A single aspartate sits among isoleucines and valines on an otherwise greasy patch of β-sheet. It carries a negative charge that a binder can either answer or leave buried and unsatisfied. The patch belongs to a pyridoxamine 5'-phosphate oxidase family protein from Microbacterium, and the chain shown here may be only one domain of it. Every structure and every binding effect below is calculated, not measured, and only experiments could confirm them.

Target sequence: MGTVDINAVAEHARAYGFAYLITITKHQRVHTSVVHPEFTDHAVTIPGASDRARTNAGAHPDVSLVWPPPNATGYSLIVDGTADGQDAAALRIAPSRAILHRPATEPTAPGAGDGCVQDCIEL

Starting binder, 92 residues: QLAEERLTPQQRAAFTTLLFVIADLLEKLIKKDGGGGSRRTKKAIKVMKKAAEEGDLAAFLEYIAANDDDDDDDDDVVDFRDIYRAVRAAYS

The aspartate is the target's Asp62. Around it lie the target's Tyr20, Ile22, Ile24, Val30 and Val66, with a run of prolines, Pro68 to Pro70, at one edge. The binder lays its first helix across this sheet. Leu18, Val21, Ile22, Leu25 and Leu26 face the greasy strands, while Lys28 and Lys32 reach Asp62. A binder loop pairs with the target's Val30 through Val77, and the binder's Tyr91 rests against the target's Phe18 and prolines.

The first step is a mutation of isoleucine 30 to valine, late in the binder's first helix. The isoleucine has no steady contact with the target. What should trimming one carbon from it do?

Prediction: the change is tolerated, with computed binding about level, and the starting design remains the best design so far. Valine 30 also makes no steady contact. The binder's Glu53 loses its touch on the target's Val117, but a small trim away from the interface probably matters little.

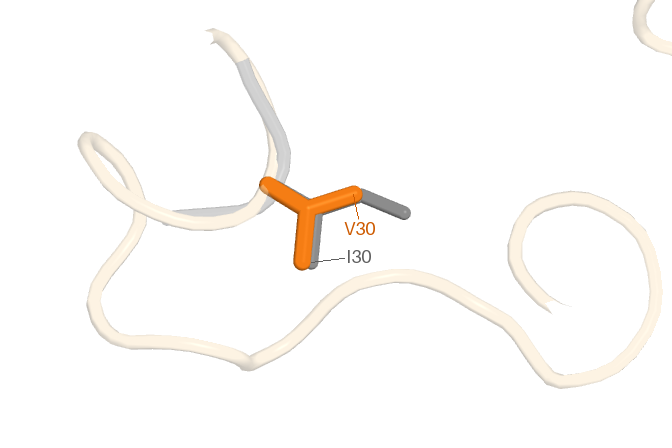
Isoleucine 30 to valine, with the old side chain in gray and the new one in orange; the target's residues are blue in these close-ups, but none is near enough to be drawn here. Dashes in these pictures mark polar contacts in a single prediction; the description keeps to bonds found in a majority of the models.

Next comes lysine 42 to arginine, in the binder's second helix. This lysine has no steady partner on the target either. Does a different positive side chain alter anything?

Prediction: computed binding hardly moves, and the best design so far is kept. Arginine 42 finds no steady contact, although the binder's Leu26 now also meets the target's Ile24. The charge is the same and the site is remote, which likely explains the small effect.

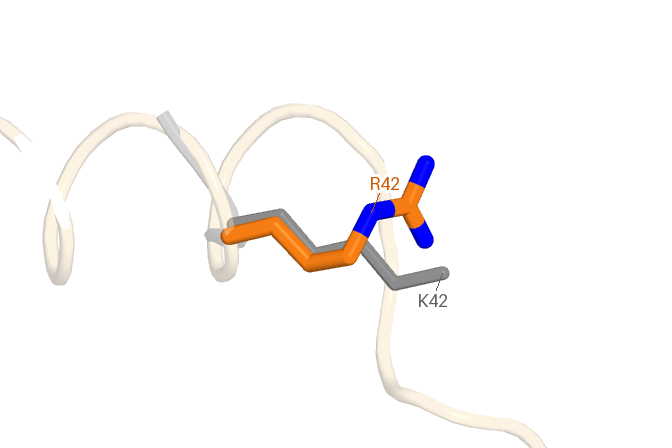
Lysine 42 to arginine, with no target residue close enough to be drawn.

Now to the aspartate. Lysine 32, near the end of the binder's first helix, forms a salt bridge with the target's Asp62. The mutation is lysine 32 to asparagine, which is polar but uncharged. Is the full charge needed here?

Prediction: the swap is tolerated, with no clear gain or loss, so lysine stays. Asparagine 32 hydrogen-bonds to Asp62 in place of the salt bridge, and Leu26 again reaches Ile24. A polar partner may be enough at this position, since Lys28 is also on hand to offer a positive charge.

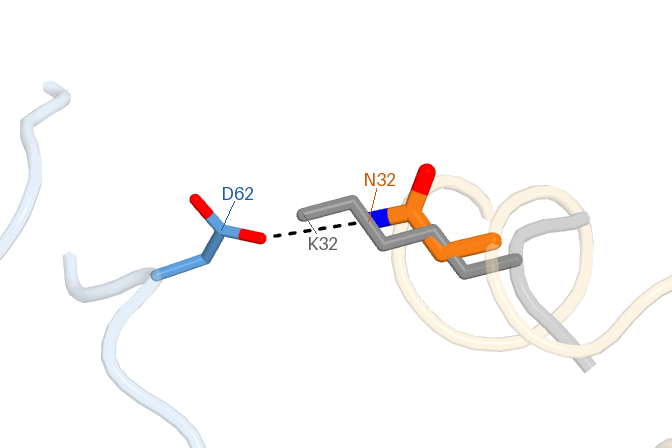
Lysine 32 to asparagine, beside the target's Asp62.

Leucine 26 lies in the middle of the same helix, against the target's Val30. The step replaces leucine 26 with proline, another nonpolar residue. Is being nonpolar enough?

Prediction: this is strongly damaging, and the mutation is dropped. Proline 26 keeps no steady contact. Leu25 and Lys32 both lose their contacts with Asp62, and Tyr91 leaves Pro69, while Thr17 gains only a touch on Val66. Proline fits poorly inside a helix, so the likely cause is a disturbed helix as well as a lost side chain.

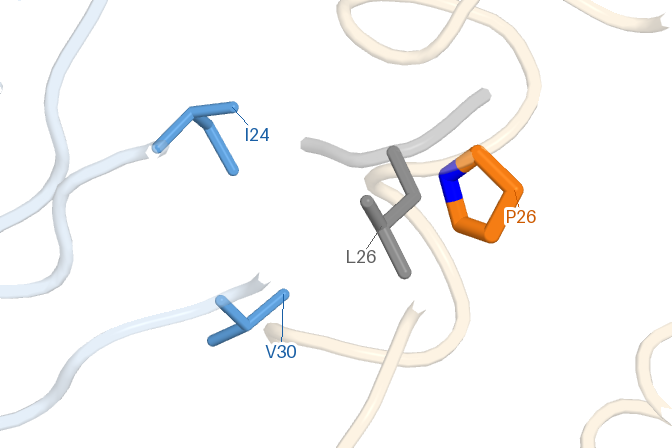
Leucine 26 to proline, near the target's Ile24 and Val30.

Threonine 16, early in the first helix, sits against the target's Pro103. The mutation is threonine 16 to leucine, which is larger and fully nonpolar. How does the proline receive it?

Prediction: the mutation is advantageous, and leucine 16 is carried into the best design so far. The residue still rests against Pro103, so the contact list alone does not show why. A plausible reason is that a bigger greasy surface suits a proline better.

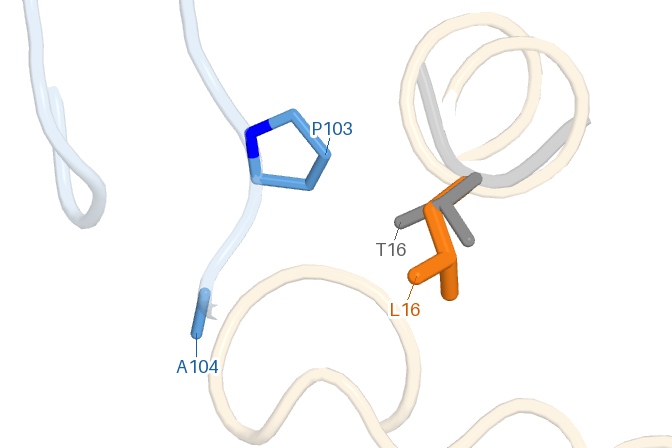
Threonine 16 to leucine, beside the target's Pro103 and Ala104.

In the second helix, glutamate 54 grazes the target's Ala104, Glu106 and Pro107. The step is glutamate 54 to serine, which removes both the charge and most of the length. What is that light contact worth?

Prediction: computed binding stays about where it was, and glutamate is retained. Serine 54 has no steady contact, and the binder's Leu29 loses its hold on the target's His60. The original touch was slight, so there was probably little to lose.

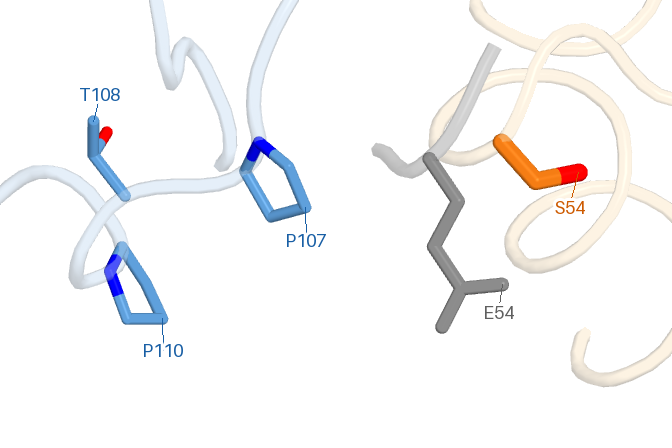
Glutamate 54 to serine, near the target's Pro107, Thr108 and Pro110.

Alanine 52 is nearby in the second helix, just grazing the target's Ala104. The mutation is alanine 52 to lysine, which is long and positively charged. Does extra reach help?

Prediction: the step is expected to weaken binding, so alanine stays. Lysine 52 only skims the target's Val117 and Gln118. Perhaps a bulky charge at this edge costs more than such faint contacts return, though the contacts do not settle the matter.

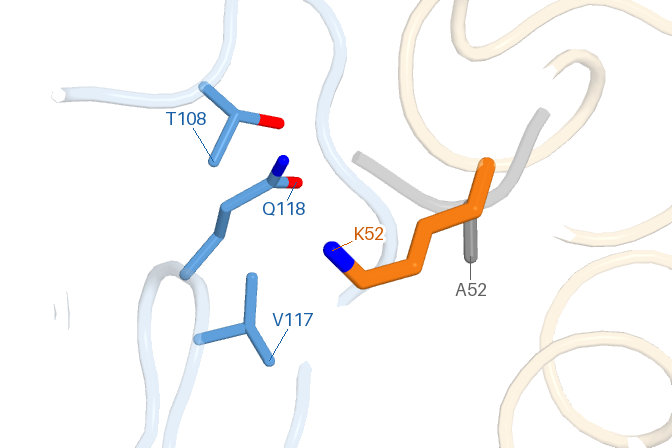
Alanine 52 to lysine, near the target's Thr108, Val117 and Gln118.

Leucine 18, in the first helix, nestles against the target's Tyr20 and Val66. The mutation is leucine 18 to methionine, also nonpolar but more flexible. Does the site care which one it gets?

Prediction: methionine is tolerated, without a clear advantage, and leucine remains. Methionine 18 touches Tyr20, Ile22, Thr32 and Val66. Elsewhere, the binder's Phe20 meets Ile99 and Gln118 and Asp24 forms a salt bridge with the target's Arg97, while Thr17 loses its hydrogen bond to Ser76. The two side chains are similar in size and greasiness, which may be why they score alike in the prediction.

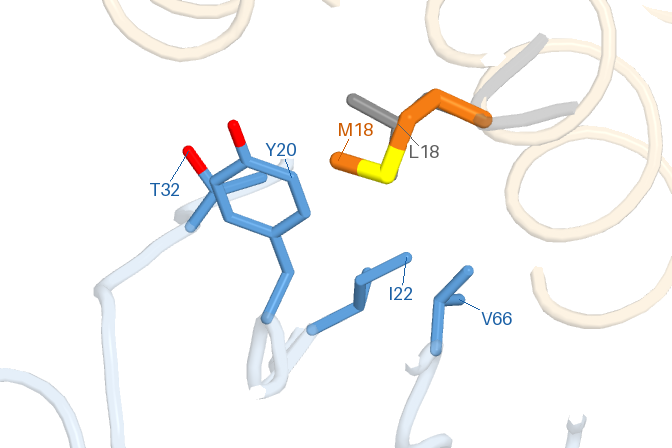
Leucine 18 to methionine, among the target's Tyr20, Ile22, Thr32 and Val66.

The same leucine 18, with the same contacts to Tyr20 and Val66, now changes to glycine. What is left when the side chain disappears?

Prediction: computed binding goes down sharply, and the mutation is rejected. Glycine 18 only skims Tyr20, and the backbone hydrogen bond from the binder's Ala86 to Tyr20 is lost too, though Leu26 gains Ile24. The simplest reading is that the greasy strands lose the bulk that covered them.

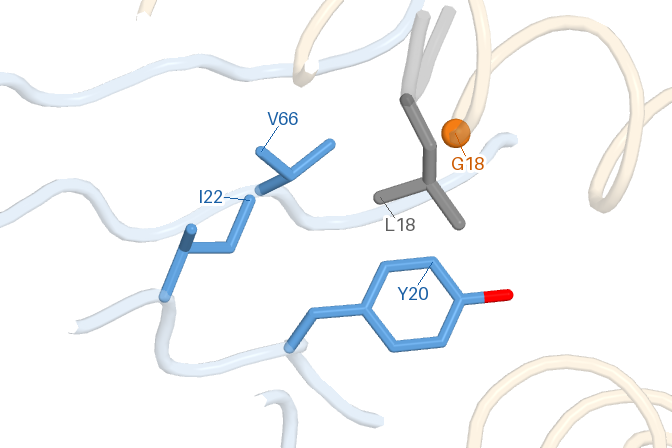
Leucine 18 to glycine, near the target's Tyr20, Ile22 and Val66.

At the end of the first helix, aspartate 33 lightly meets the target's Gln28. The step is aspartate 33 to valine, trading a charged side chain for a nonpolar one. Would grease serve as well here?

Prediction: the mutation is damaging, and aspartate is kept. Valine 33 meets Gln28 just as lightly, but it cannot hydrogen-bond to it through its side chain, which may be part of the cost. The binder's Gln10 also loses its hydrogen bonds to the backbone of Pro69 and Pro70, while Phe20 gains Gln118 and Ala90 gains Tyr20.

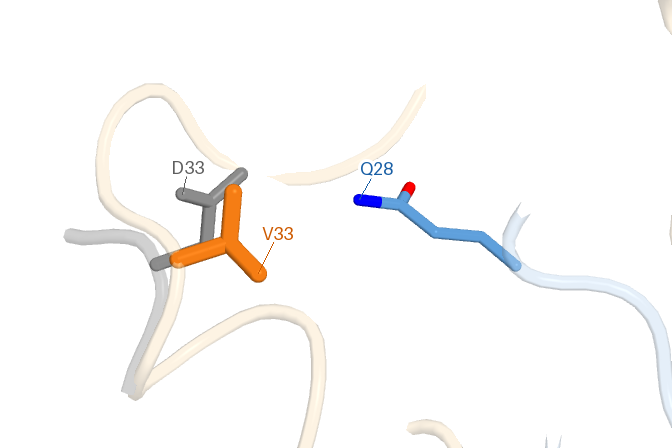
Aspartate 33 to valine, beside the target's Gln28.

Alanine 86, in the binder's last helix, hydrogen-bonds to the target's Tyr20 through its own backbone. The mutation is alanine 86 to glutamine, which adds a polar side chain. What could it find?

Prediction: this step is expected to strengthen binding, and glutamine 86 joins leucine 16 in the best design so far. The new side chain hydrogen-bonds to the backbone of the target's Thr32, in place of the old bond to Tyr20. A polar group able to reach exposed backbone is a likely source of the gain.

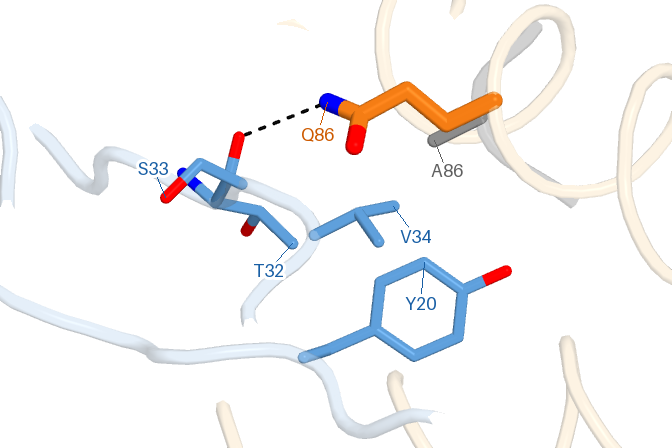
Alanine 86 to glutamine, near the target's Tyr20, Thr32, Ser33 and Val34.

Lysine 32 and its salt bridge with Asp62 return, this time with lysine 32 changed to serine, which is short and uncharged. What happens with less reach?

Prediction: computed binding is about unchanged, and lysine stays. Serine 32 has no steady contact with the target. As with asparagine, the swap is absorbed, probably because Lys28 can still answer the aspartate's charge.

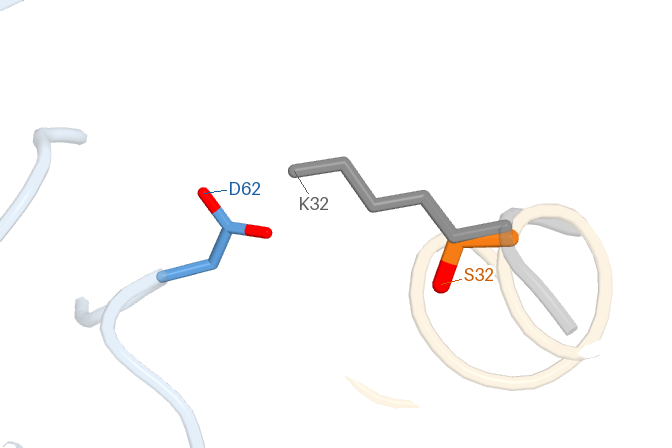
Lysine 32 to serine, beside the target's Asp62.

In the loop before the last helix, aspartate 76 skims the target's Arg29. The mutation is aspartate 76 to valine, removing a negative charge near a positive one. Is that charge doing much?

Prediction: the loss is tolerated, and aspartate is retained. Valine 76 hydrogen-bonds to Arg29 through its backbone, which may offset the missing charge.

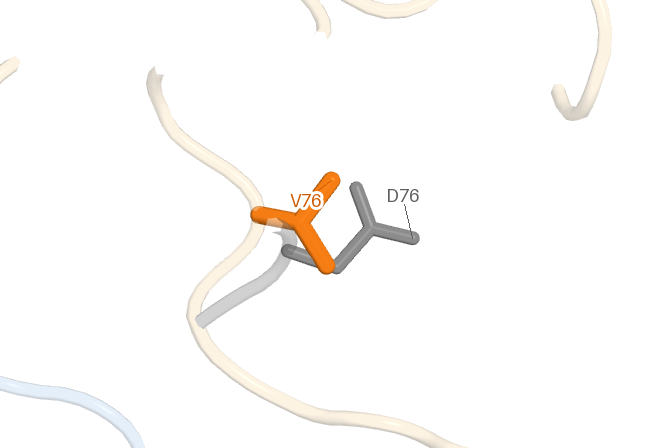
Aspartate 76 to valine, with no target residue close enough to be drawn.

Two positions along, valine 78 rests against the target's Val30. The step is valine 78 to alanine, a smaller nonpolar residue. Does the strand miss the bulk?

Prediction: no meaningful change is expected, and valine remains. Alanine 78 still touches Val30, so the essential nonpolar contact seems to survive. Lys28 now lies near the target's Arg97, a pairing of like charges.

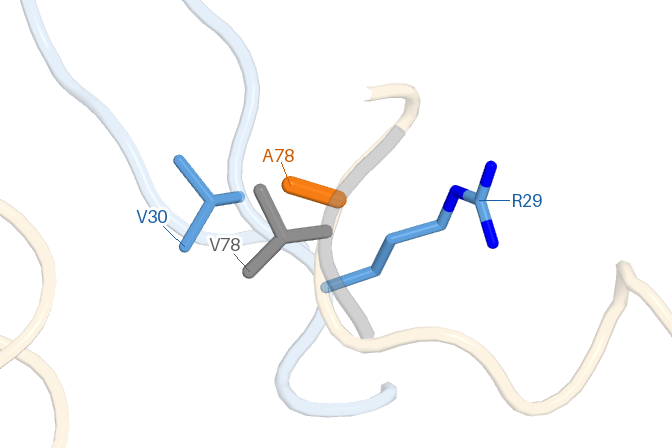
Valine 78 to alanine, near the target's Arg29 and Val30.

Leucine 29, in the first helix, touches the target's Ile24, Gln28 and His60. The mutation is leucine 29 to alanine, a much larger cut than the one just seen. Can the helix afford it?

Prediction: the cut is tolerated, with binding computed as roughly equal, and leucine is kept. Alanine 29 holds on to Ile24 and His60. The binder's Asp33 also hydrogen-bonds to His60, and Thr17 touches Ser76, so neighbors may make up for the lost bulk.

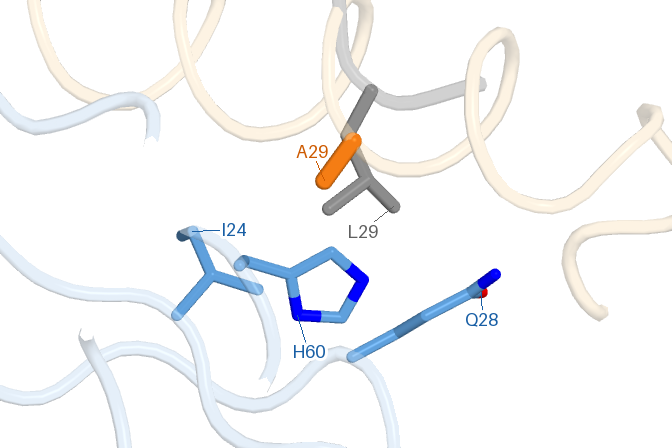
Leucine 29 to alanine, among the target's Ile24, Gln28 and His60.

Arginine 39, in the second helix, has no steady contact with the target. The step is arginine 39 to lysine, which preserves the positive charge. Does the exchange register?

Prediction: it makes little difference, and arginine stays. Lysine 39 also contacts nothing steadily, and the binder's Asp74 loses a backbone hydrogen bond to Arg29. Like charge far from the surface is the probable reason for the flat result.

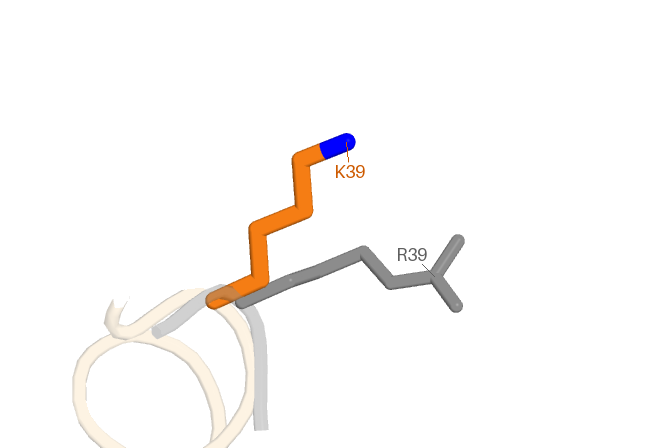
Arginine 39 to lysine, with no target residue close enough to be drawn.

The overall best is therefore the starting design with threonine 16 changed to leucine and alanine 86 to glutamine, and it is predicted to bind better than the start.

Final binder: QLAEERLTPQQRAAFLTLLFVIADLLEKLIKKDGGGGSRRTKKAIKVMKKAAEEGDLAAFLEYIAANDDDDDDDDDVVDFRDIYRQVRAAYS

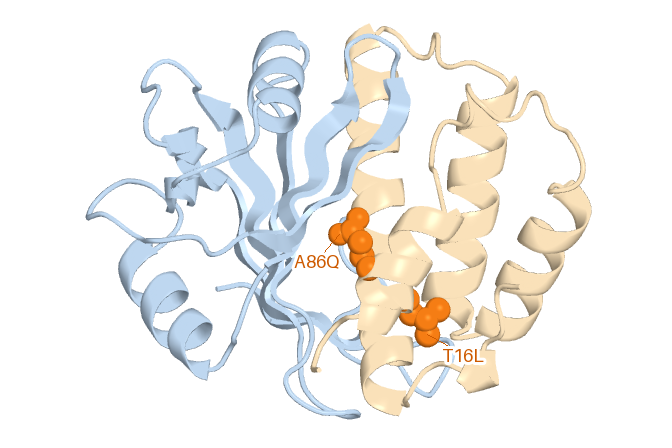
The whole final complex, with the target in pale blue, the binder in pale orange, and the side chains that differ from the start as orange spheres.

What does this target want from a binder? The predictions favor an intact first helix with nonpolar bulk facing the sheet. Position 18 needs a side chain such as leucine or methionine, and glycine should be avoided there. Position 26 suits leucine, and proline should be kept out of it. Not every greasy contact is equally demanding, since positions 29 and 78 both accept alanine. Position 16 favors leucine near Pro103, though that contact is not among the steady ones in the final model, so its reason stays uncertain.

Polar groups pay where they have a partner. Glutamine at 86 is favored for reaching the backbone of Thr32, and aspartate at 33 is favored over valine near Gln28. Asp62 calls for a positive charge close by, and Lys28 and Lys32 both supply one; position 32 alone can give it up, while position 28 is untested. At position 52, a small alanine is favored over a long, charged lysine. Far from the surface, at 30, 39 and 42, similar residues are predicted to be interchangeable, so effort is better spent where the helix and the last turn of the binder meet the sheet.